# Helix 1 at the basic and hydrophobic face of an archaeal CYTH domain

The target was a CYTH domain-containing protein from Archaea, possibly one domain of a longer chain. The binder was a 91-residue minibinder.

Target sequence: MDVEFSEKKLDLKERRRFQELIEKSPLTRQFKSIRLRLKRYGKQGKRTKYAITGEAETQEGKVIRAEGVDWRFGMALKELFSKLIRQSKKKR

Starting design: SRRRRLRRRRERLSGQVDELQIELLALQGNEEEDIFELERSRGGSRRYRRRLRAEIAYLRREAERTAREAERVQRQLERVLAAEAAEEAAQ

Here is the predicted structure of the unmutated complex.
């Protein structure tokens, strides 16, 4: 499975969480590739909100898109991955 | 047919296990982050650290609940896989 984050570099903490979720998750069985884009929102001195969009191609060639949003990076990823899994199992 | 019902049940259970595994990883990662923050904040605000310890305890309980649910669903999946194998062998 090919996985790519575009546009923004992850800091060390985000990269560790991303690698752990990808390596340990069941996504490799369901998708040929996943392309991710991170957006960070927040004013200086305030909490960061994370929005992660993803475009994934299933083993069957179906392309699906989803987004995870949360105040914690790992939870935004979890929401995204859960949505991708749910959409990959939908008929049509 | 019985074969089609077993296949649908297998697919549903497999998806549930996948989602539970992702949730478990997220909870465990959040707990690890909070533990690091608790260590980093030694000598800091007592109120802040108390809230952080409460959050860690909450995350541990949720991870344990999620792990038990994942194990339960995994066992159900294994039974369905065995039933599918038995159905194929009978043909």
């Amino acid at each position: 499975m090919d996985v790519e984050f575009s546009e923004k570099k992850l800091d060390l903490k985000e990269r560790r969480r991303f690698q752990e979720l990808i390596e340990k998750s069941p996504l490799t069985r369901q998708f040929k590739s996943i392309r991710l884009r991170l957006k960070r929102y927040g004013k200086q001195g305030k909490r960061t909100k994370y929005a992660i969009t993803g475009e994934a191609e299933t083993q069957e060639g179906k392309v699906i898109r989803a987004e995870g949003v949360d105040w914690r990076f790992g939870m935004a990823l979890k929401e995204l991955f859960s949505k991708l899994i749910r959409q990959s199992k939908k008929k049509r | 047919s019985r074969r089609r019902r077993l296949r649908r049940r297998r697919e549903r259970l497999s998806g549930q296990v996948d989602e539970l595994q992702i949730e478990l990883l997220a909870l465990q990662g959040n707990e690890e982050e909070d533990i690091f923050e608790l260590e980093r904040s030694r000598g800091g605000s007592r109120r802040y650290r108390r809230r952080l310890r409460a959050e860690i305890a909450y995350l541990r309980r949720e991870a344990e609940r999620t792990a038990r649910e994942a194990e339960r669903v995994q066992r159900q999946l294994e039974r369905v896989l065995a039933a599918e194998a038995a159905e194929e062998a009978a043909q």

Structures and effects alike were computed: each effect rests on how a structure prediction model rated the interface, and nothing was measured. Whether any of these proteins really binds is unknown.

## The starting pose

Binder helix 1 supplied nearly all of the modelled interface. At one end, I22 sat against target P26, K78, F81 and I85, with L25 nearby against L21, K24 and S25. D18 hydrogen-bonded to Q30, and E19 formed a salt bridge with R86. Further along, N30, E33 and D34 met the target's basic residues R17 and R72. Helix 2 added one salt bridge, from E55 to R72.

## The R86 flank and the helix 2 edge

The first mutant carried E19R. In the starting design, E19 packed against target R86 and formed a salt bridge with it. The substitution was predicted to weaken binding, so the starting design remained the current lead. R19 leaned on S82 and I85 instead, with its positive charge close to that of R86. Swapping an attraction for a repulsion probably explains the loss.

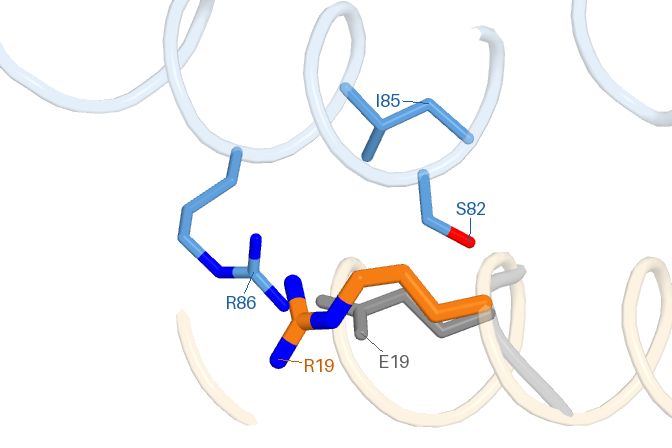
Close-up of E19R near target S82, I85 and R86, with the old side chain gray, the new one orange and the target's residues blue. Throughout, dashed lines are the polar contacts of just the one model drawn; the text goes by what most predictions agree on, which may be fewer bonds.

L59F came next, on helix 2, where L59 made only slight contact with target R72. By the model, this mutant was about as likely to bind as the current lead, and the substitution was not carried forward. F59 did pack against R72, but N30 lost its backbone hydrogen bond to R72 and E33 lost its packing on R17. The gain and the losses may have roughly cancelled.

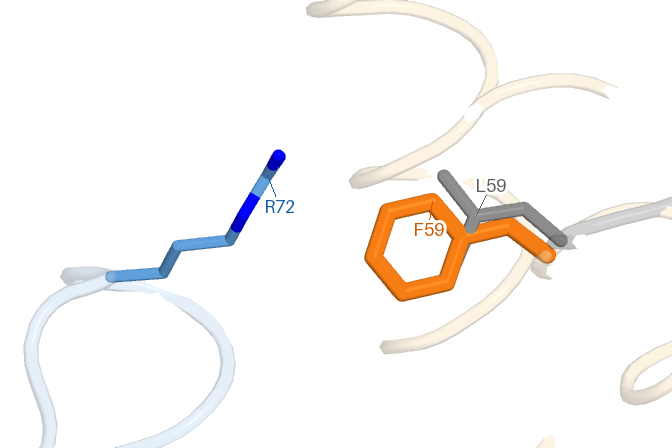
Close-up of L59F beside target R72.

## The middle of helix 1 and its N-terminal end

The next mutant combined Q21V, G29R and E33W. Q21 had brushed target P26 and G29 had brushed R17, while E33 packed on K13 and R17 and formed salt bridges with R17 and R72. The combination was expected to be a weaker binder and was dropped. The binder settled in a different pose, with W33 against target R47 and neither V21 nor R29 in steady contact. Losing the acid at 33 may have contributed, since tryptophan cannot pair with arginines through charge, but the three effects cannot be separated.

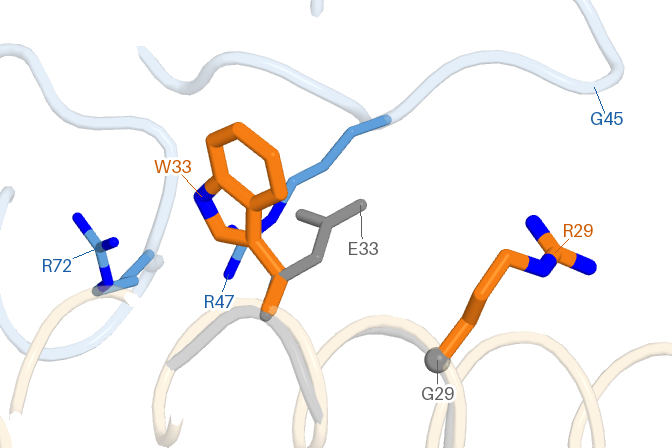
Close-up of G29R and E33W near target G45, R47 and R72, with the old binder laid onto the new pose.

R8A was tested alone. R8 lies near the start of helix 1 and had no steady contact with the target. The substitution was predicted to destabilize the complex severely, and R8 stayed. A8 touched nothing either, and the only listed change was that E33 no longer packed on target K13. These contacts do not explain so large a drop.

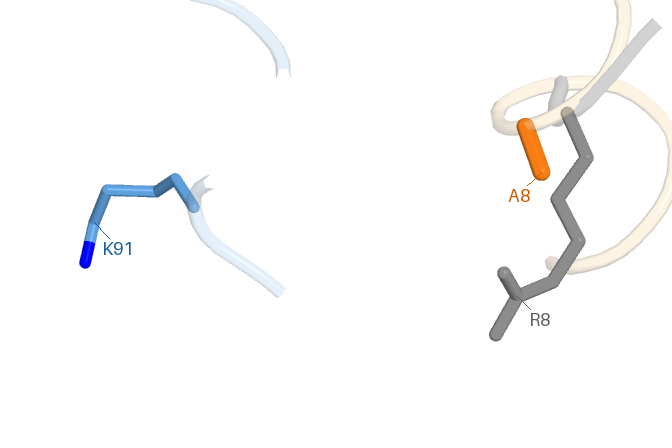
Close-up of R8A, with target K91 drawn.

Another mutant joined R8E, E11D and Q21A. R8 had no steady target contact, E11 lightly touched K89, and Q21 lightly touched P26. This combination was much less likely to bind, by the model, and was set aside. The predicted placement was too uncertain for new contacts to be read, and the result cannot be assigned to any one of the three.

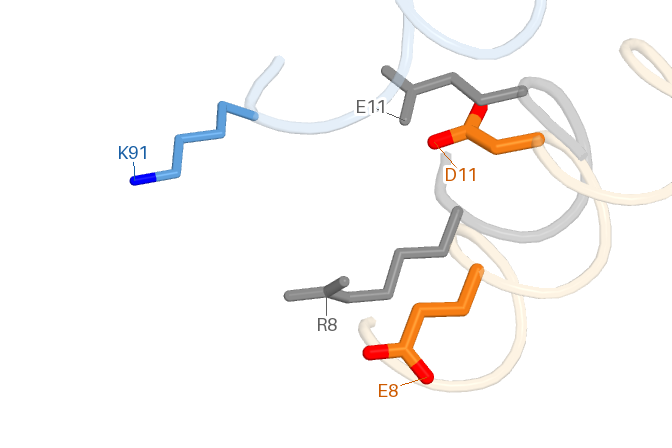
Close-up of R8E and E11D, with target K91 drawn.

## The acidic and hydrophobic positions of helix 1

E19K, E32K and D34Y were made together. E19 had its salt bridge with target R86, D34 had one with R72, and E32 sat close to the like charge of target E20. The mutant was predicted to bind far more weakly, leaving the current lead in place. No reliable pose came out. Two of the substitutions removed acids that had faced arginines, a plausible source of trouble, though their shares are unknown.

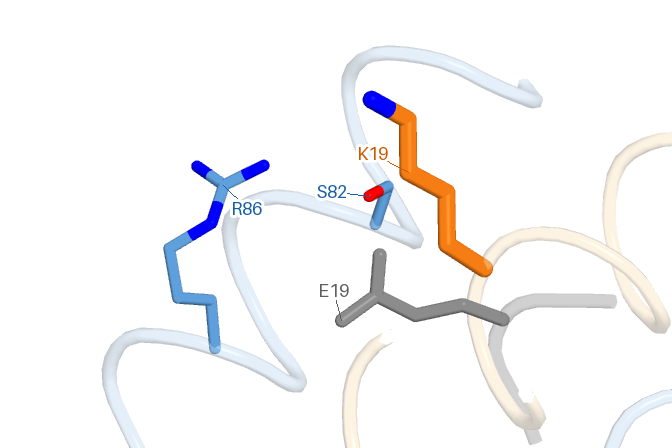
Close-up of E19K near target S82 and R86.

The following mutant held E11L, I22T and E23D. I22 was the main contact of the three, packed among target P26, K78, F81 and I85; E11 only grazed K89, and E23 only grazed K78. The model expected a much weaker binder, and none of the substitutions was kept. With the binder's position unclear, no new contacts could be trusted. Threonine is more polar than isoleucine and may suit this hydrophobic patch poorly, but the other two changes could also have mattered.

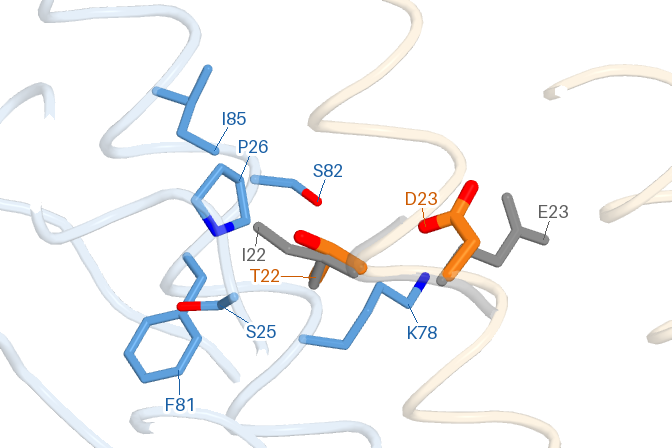
Close-up of I22T and E23D near target S25, P26, K78, F81, S82 and I85, with the mutant laid onto the earlier design's pose.

D34T tested a single position. D34 had formed a salt bridge with target R72. Losing it was predicted to destabilize the complex strongly, so D34 was retained. The model no longer placed the binder with confidence. Threonine carries no charge to offer the arginine, which is the likeliest reason.

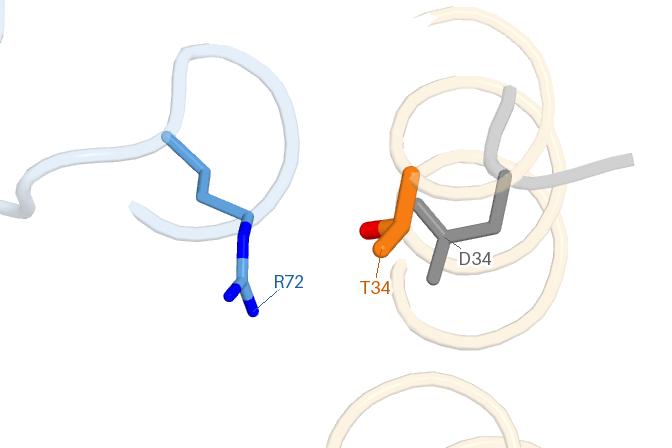
Close-up of D34T near target R72.

L25F was also a single substitution. L25 had packed against target L21, K24 and S25. The phenylalanine mutant was far less likely to bind, by the model, and the leucine stayed. Its pose was too doubtful to show what F25 touched. Both side chains are hydrophobic, so the larger ring may simply have been too bulky for the space.

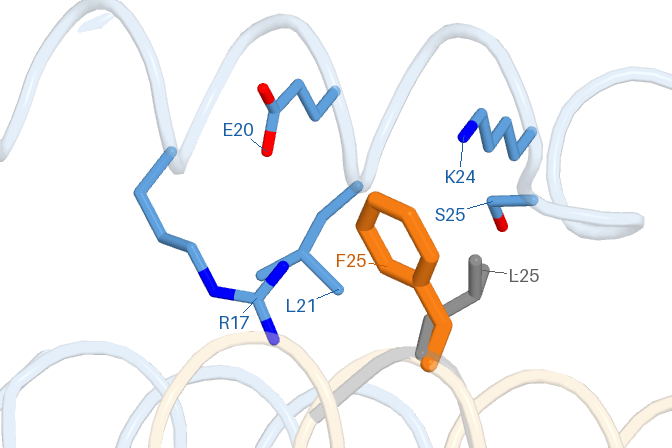
Close-up of L25F near target R17, E20, L21, K24 and S25.

## Around G29 and N30

G29Q, E33Y and F36Y were introduced together. G29 had only brushed target R17 and F36 had no steady contact, whereas E33 packed on K13 and R17 and formed salt bridges with R17 and R72. Binding was predicted to weaken greatly, and the current lead did not change. No dependable pose emerged. Tyrosine at 33 lacks the negative charge that had faced the arginines, a possible factor among three.

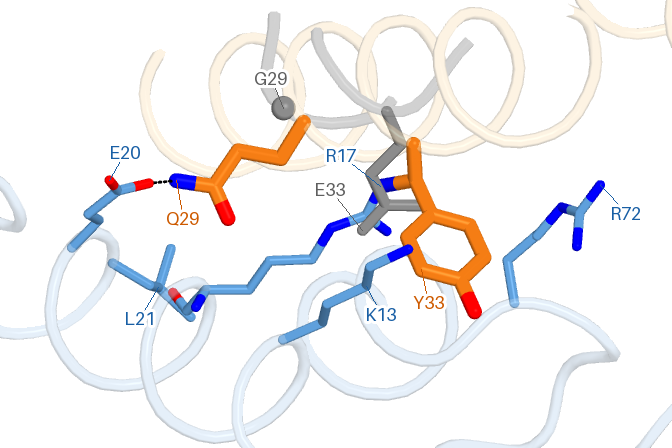
Close-up of G29Q and E33Y near target K13, R17, E20, L21 and R72.

E19Y, D34E and E55W followed as one mutant. All three original residues had salt bridges: E19 with target R86, and D34 and E55 with R72. This was expected to be a far weaker binder, and all three residues were kept. The new side chains could not be placed with confidence. Two acids were lost, while D34E kept its charge but lengthened the side chain; which change did the harm cannot be told.

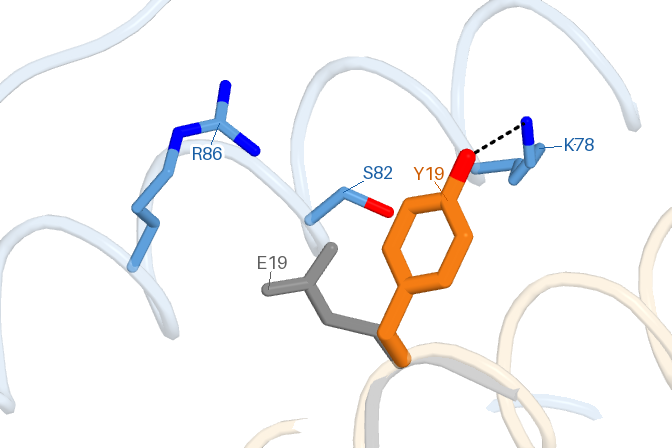
Close-up of E19Y near target K78, S82 and R86.

The next mutant combined Q21E, Q28L and Y58R. Q21 had lightly touched target P26, while Q28 and Y58 had no steady target contact. Together the substitutions were predicted to strengthen binding, and the triple mutant became the current lead. The pose shifted. E21 packed on P26 and L27, L28 packed on L21, and R58 still touched nothing. D18 gained a salt bridge with K89, and I22 reached L27 and S82, while both lost their packing on P26. E19 lost its salt bridge with R86. Leucine at 28 offers a hydrophobic partner to L21, which may have helped, but the gain belongs to the set.

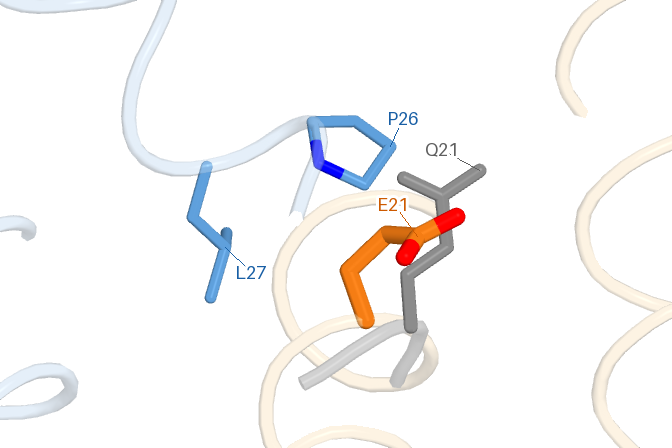
Close-up of Q21E near target P26 and L27.

N30W was made in this new lead. There, N30 packed on target R72, hydrogen-bonded to it through its own backbone, and used its side chain to hydrogen-bond to the backbone of G74. Tryptophan was predicted to destabilize the complex badly and was rejected. Its contacts could not be read from the uncertain pose. A large aromatic group probably could not replace a small polar one here.

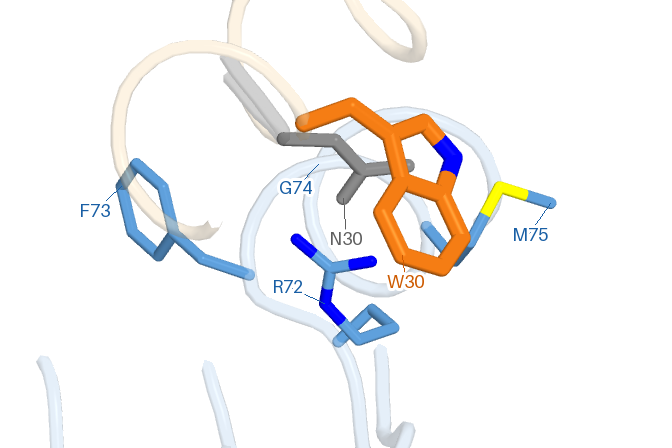
Close-up of N30W near target R72, F73, G74 and M75, with the mutant laid onto the earlier design's pose.

G29S changed the neighboring residue. In the current lead, G29 lightly touched target L21, F73 and G74. Despite its small size, the substitution made the design much less likely to bind, by the model, so the glycine remained. S29 packed on F73, but N30 lost its backbone hydrogen bond to R72, and E33 lost both its hydrogen bond to Y50 and its packing there. Even a small side chain may have crowded this spot.

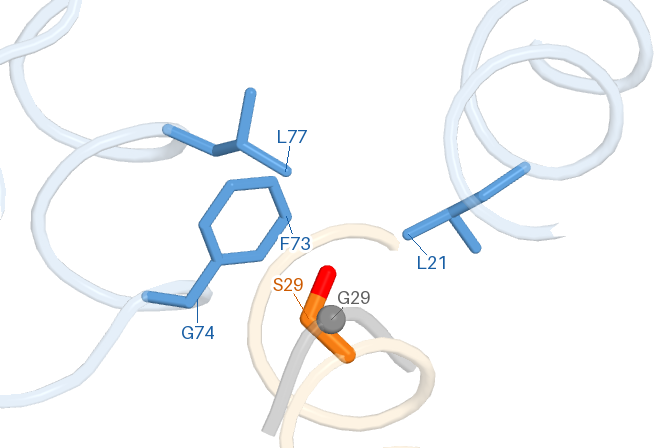
Close-up of G29S near target L21, F73, G74 and L77.

## From D18 to E32

One mutant joined D18N, L28N and E32L. D18 had a hydrogen bond to target Q30 and a salt bridge with K89, L28 packed on L21, and E32 packed on F18. The trio was predicted to weaken binding sharply and was not adopted. No trustworthy pose was available. Asparagine removes the charge at 18 and the hydrophobic surface at 28, and either loss could have hurt.

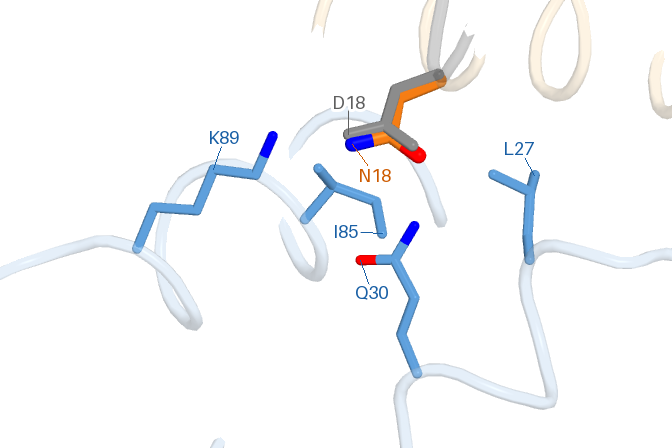
Close-up of D18N near target L27, Q30, I85 and K89, with the mutant laid onto the earlier design's pose.

E32L was then made alone, again replacing the glutamate that packed on target F18. This time the complex was predicted to be more stable, and the substitution was carried into the current lead. L32 packed on both R17 and F18, and binder A26 gained contact with G74. On the other side of the ledger, E23 no longer packed on K78, and binder R40 came close to the like charge of target R40. A hydrophobic side chain probably suits F18 better than a charged one.

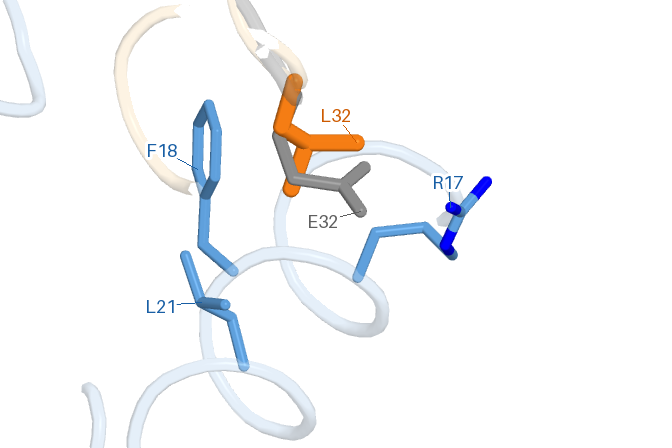
Close-up of E32L near target R17, F18 and L21.

## The finished interface

The E32L mutant was the best design overall, and was expected to be a far stronger binder than the starting design. It carried Q21E, Q28L, E32L and Y58R.

Final design: SRRRRLRRRRERLSGQVDELEIELLALLGNELEDIFELERSRGGSRRYRRRLRAEIARLRREAERTAREAERVQRQLERVLAAEAAEEAAQ

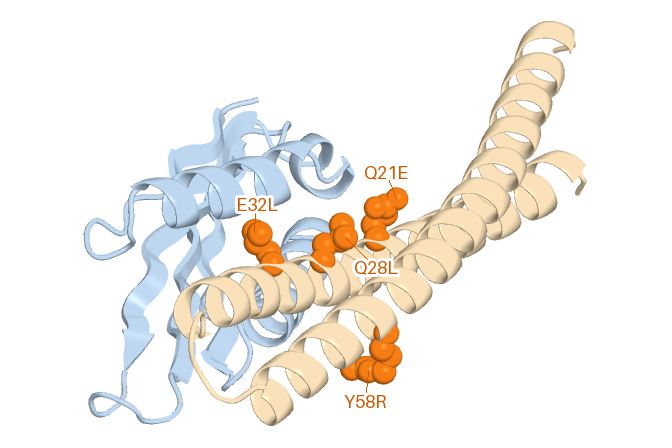
The whole final complex, with the target pale blue, the binder pale orange and the side chains that differ from the start shown as orange spheres.

## What this target wants from a binder

The predictions favor one long helix that alternates hydrophobic and acidic contacts. I22, L25, L28 and L32 meet the target's hydrophobic residues, including L21, F81 and F18. The best evidence is at 32, where leucine alone improved the prediction, and at 25, where phenylalanine alone did great harm: hydrophobic is not enough if the size is wrong. The case for leucine at 28 and against threonine at 22 comes only from combined changes. E32L also failed alongside D18N and L28N but helped alone, which points to one or both of those asparagines as the problem.

Acids suit the basic residues. D34 facing R72 has the clearest support, from D34T. E33, which meets R72 and Y50, and D18, which meets K89 and Q30, look worth keeping, though they were replaced only in combinations. At 19, arginine was unfavorable near R86, yet the lead later improved without the E19 salt bridge, so avoiding positive charge there seems to matter more than keeping that bond.

Where the helix runs close to R72, F73 and G74, the predictions favor glycine at 29 and asparagine at 30; serine and tryptophan, each tested alone, were strongly disfavored. R8 also seems worth keeping, for reasons its contacts do not reveal. On helix 2, L59F brought no clear benefit, and the separate value of Y58R remains unknown.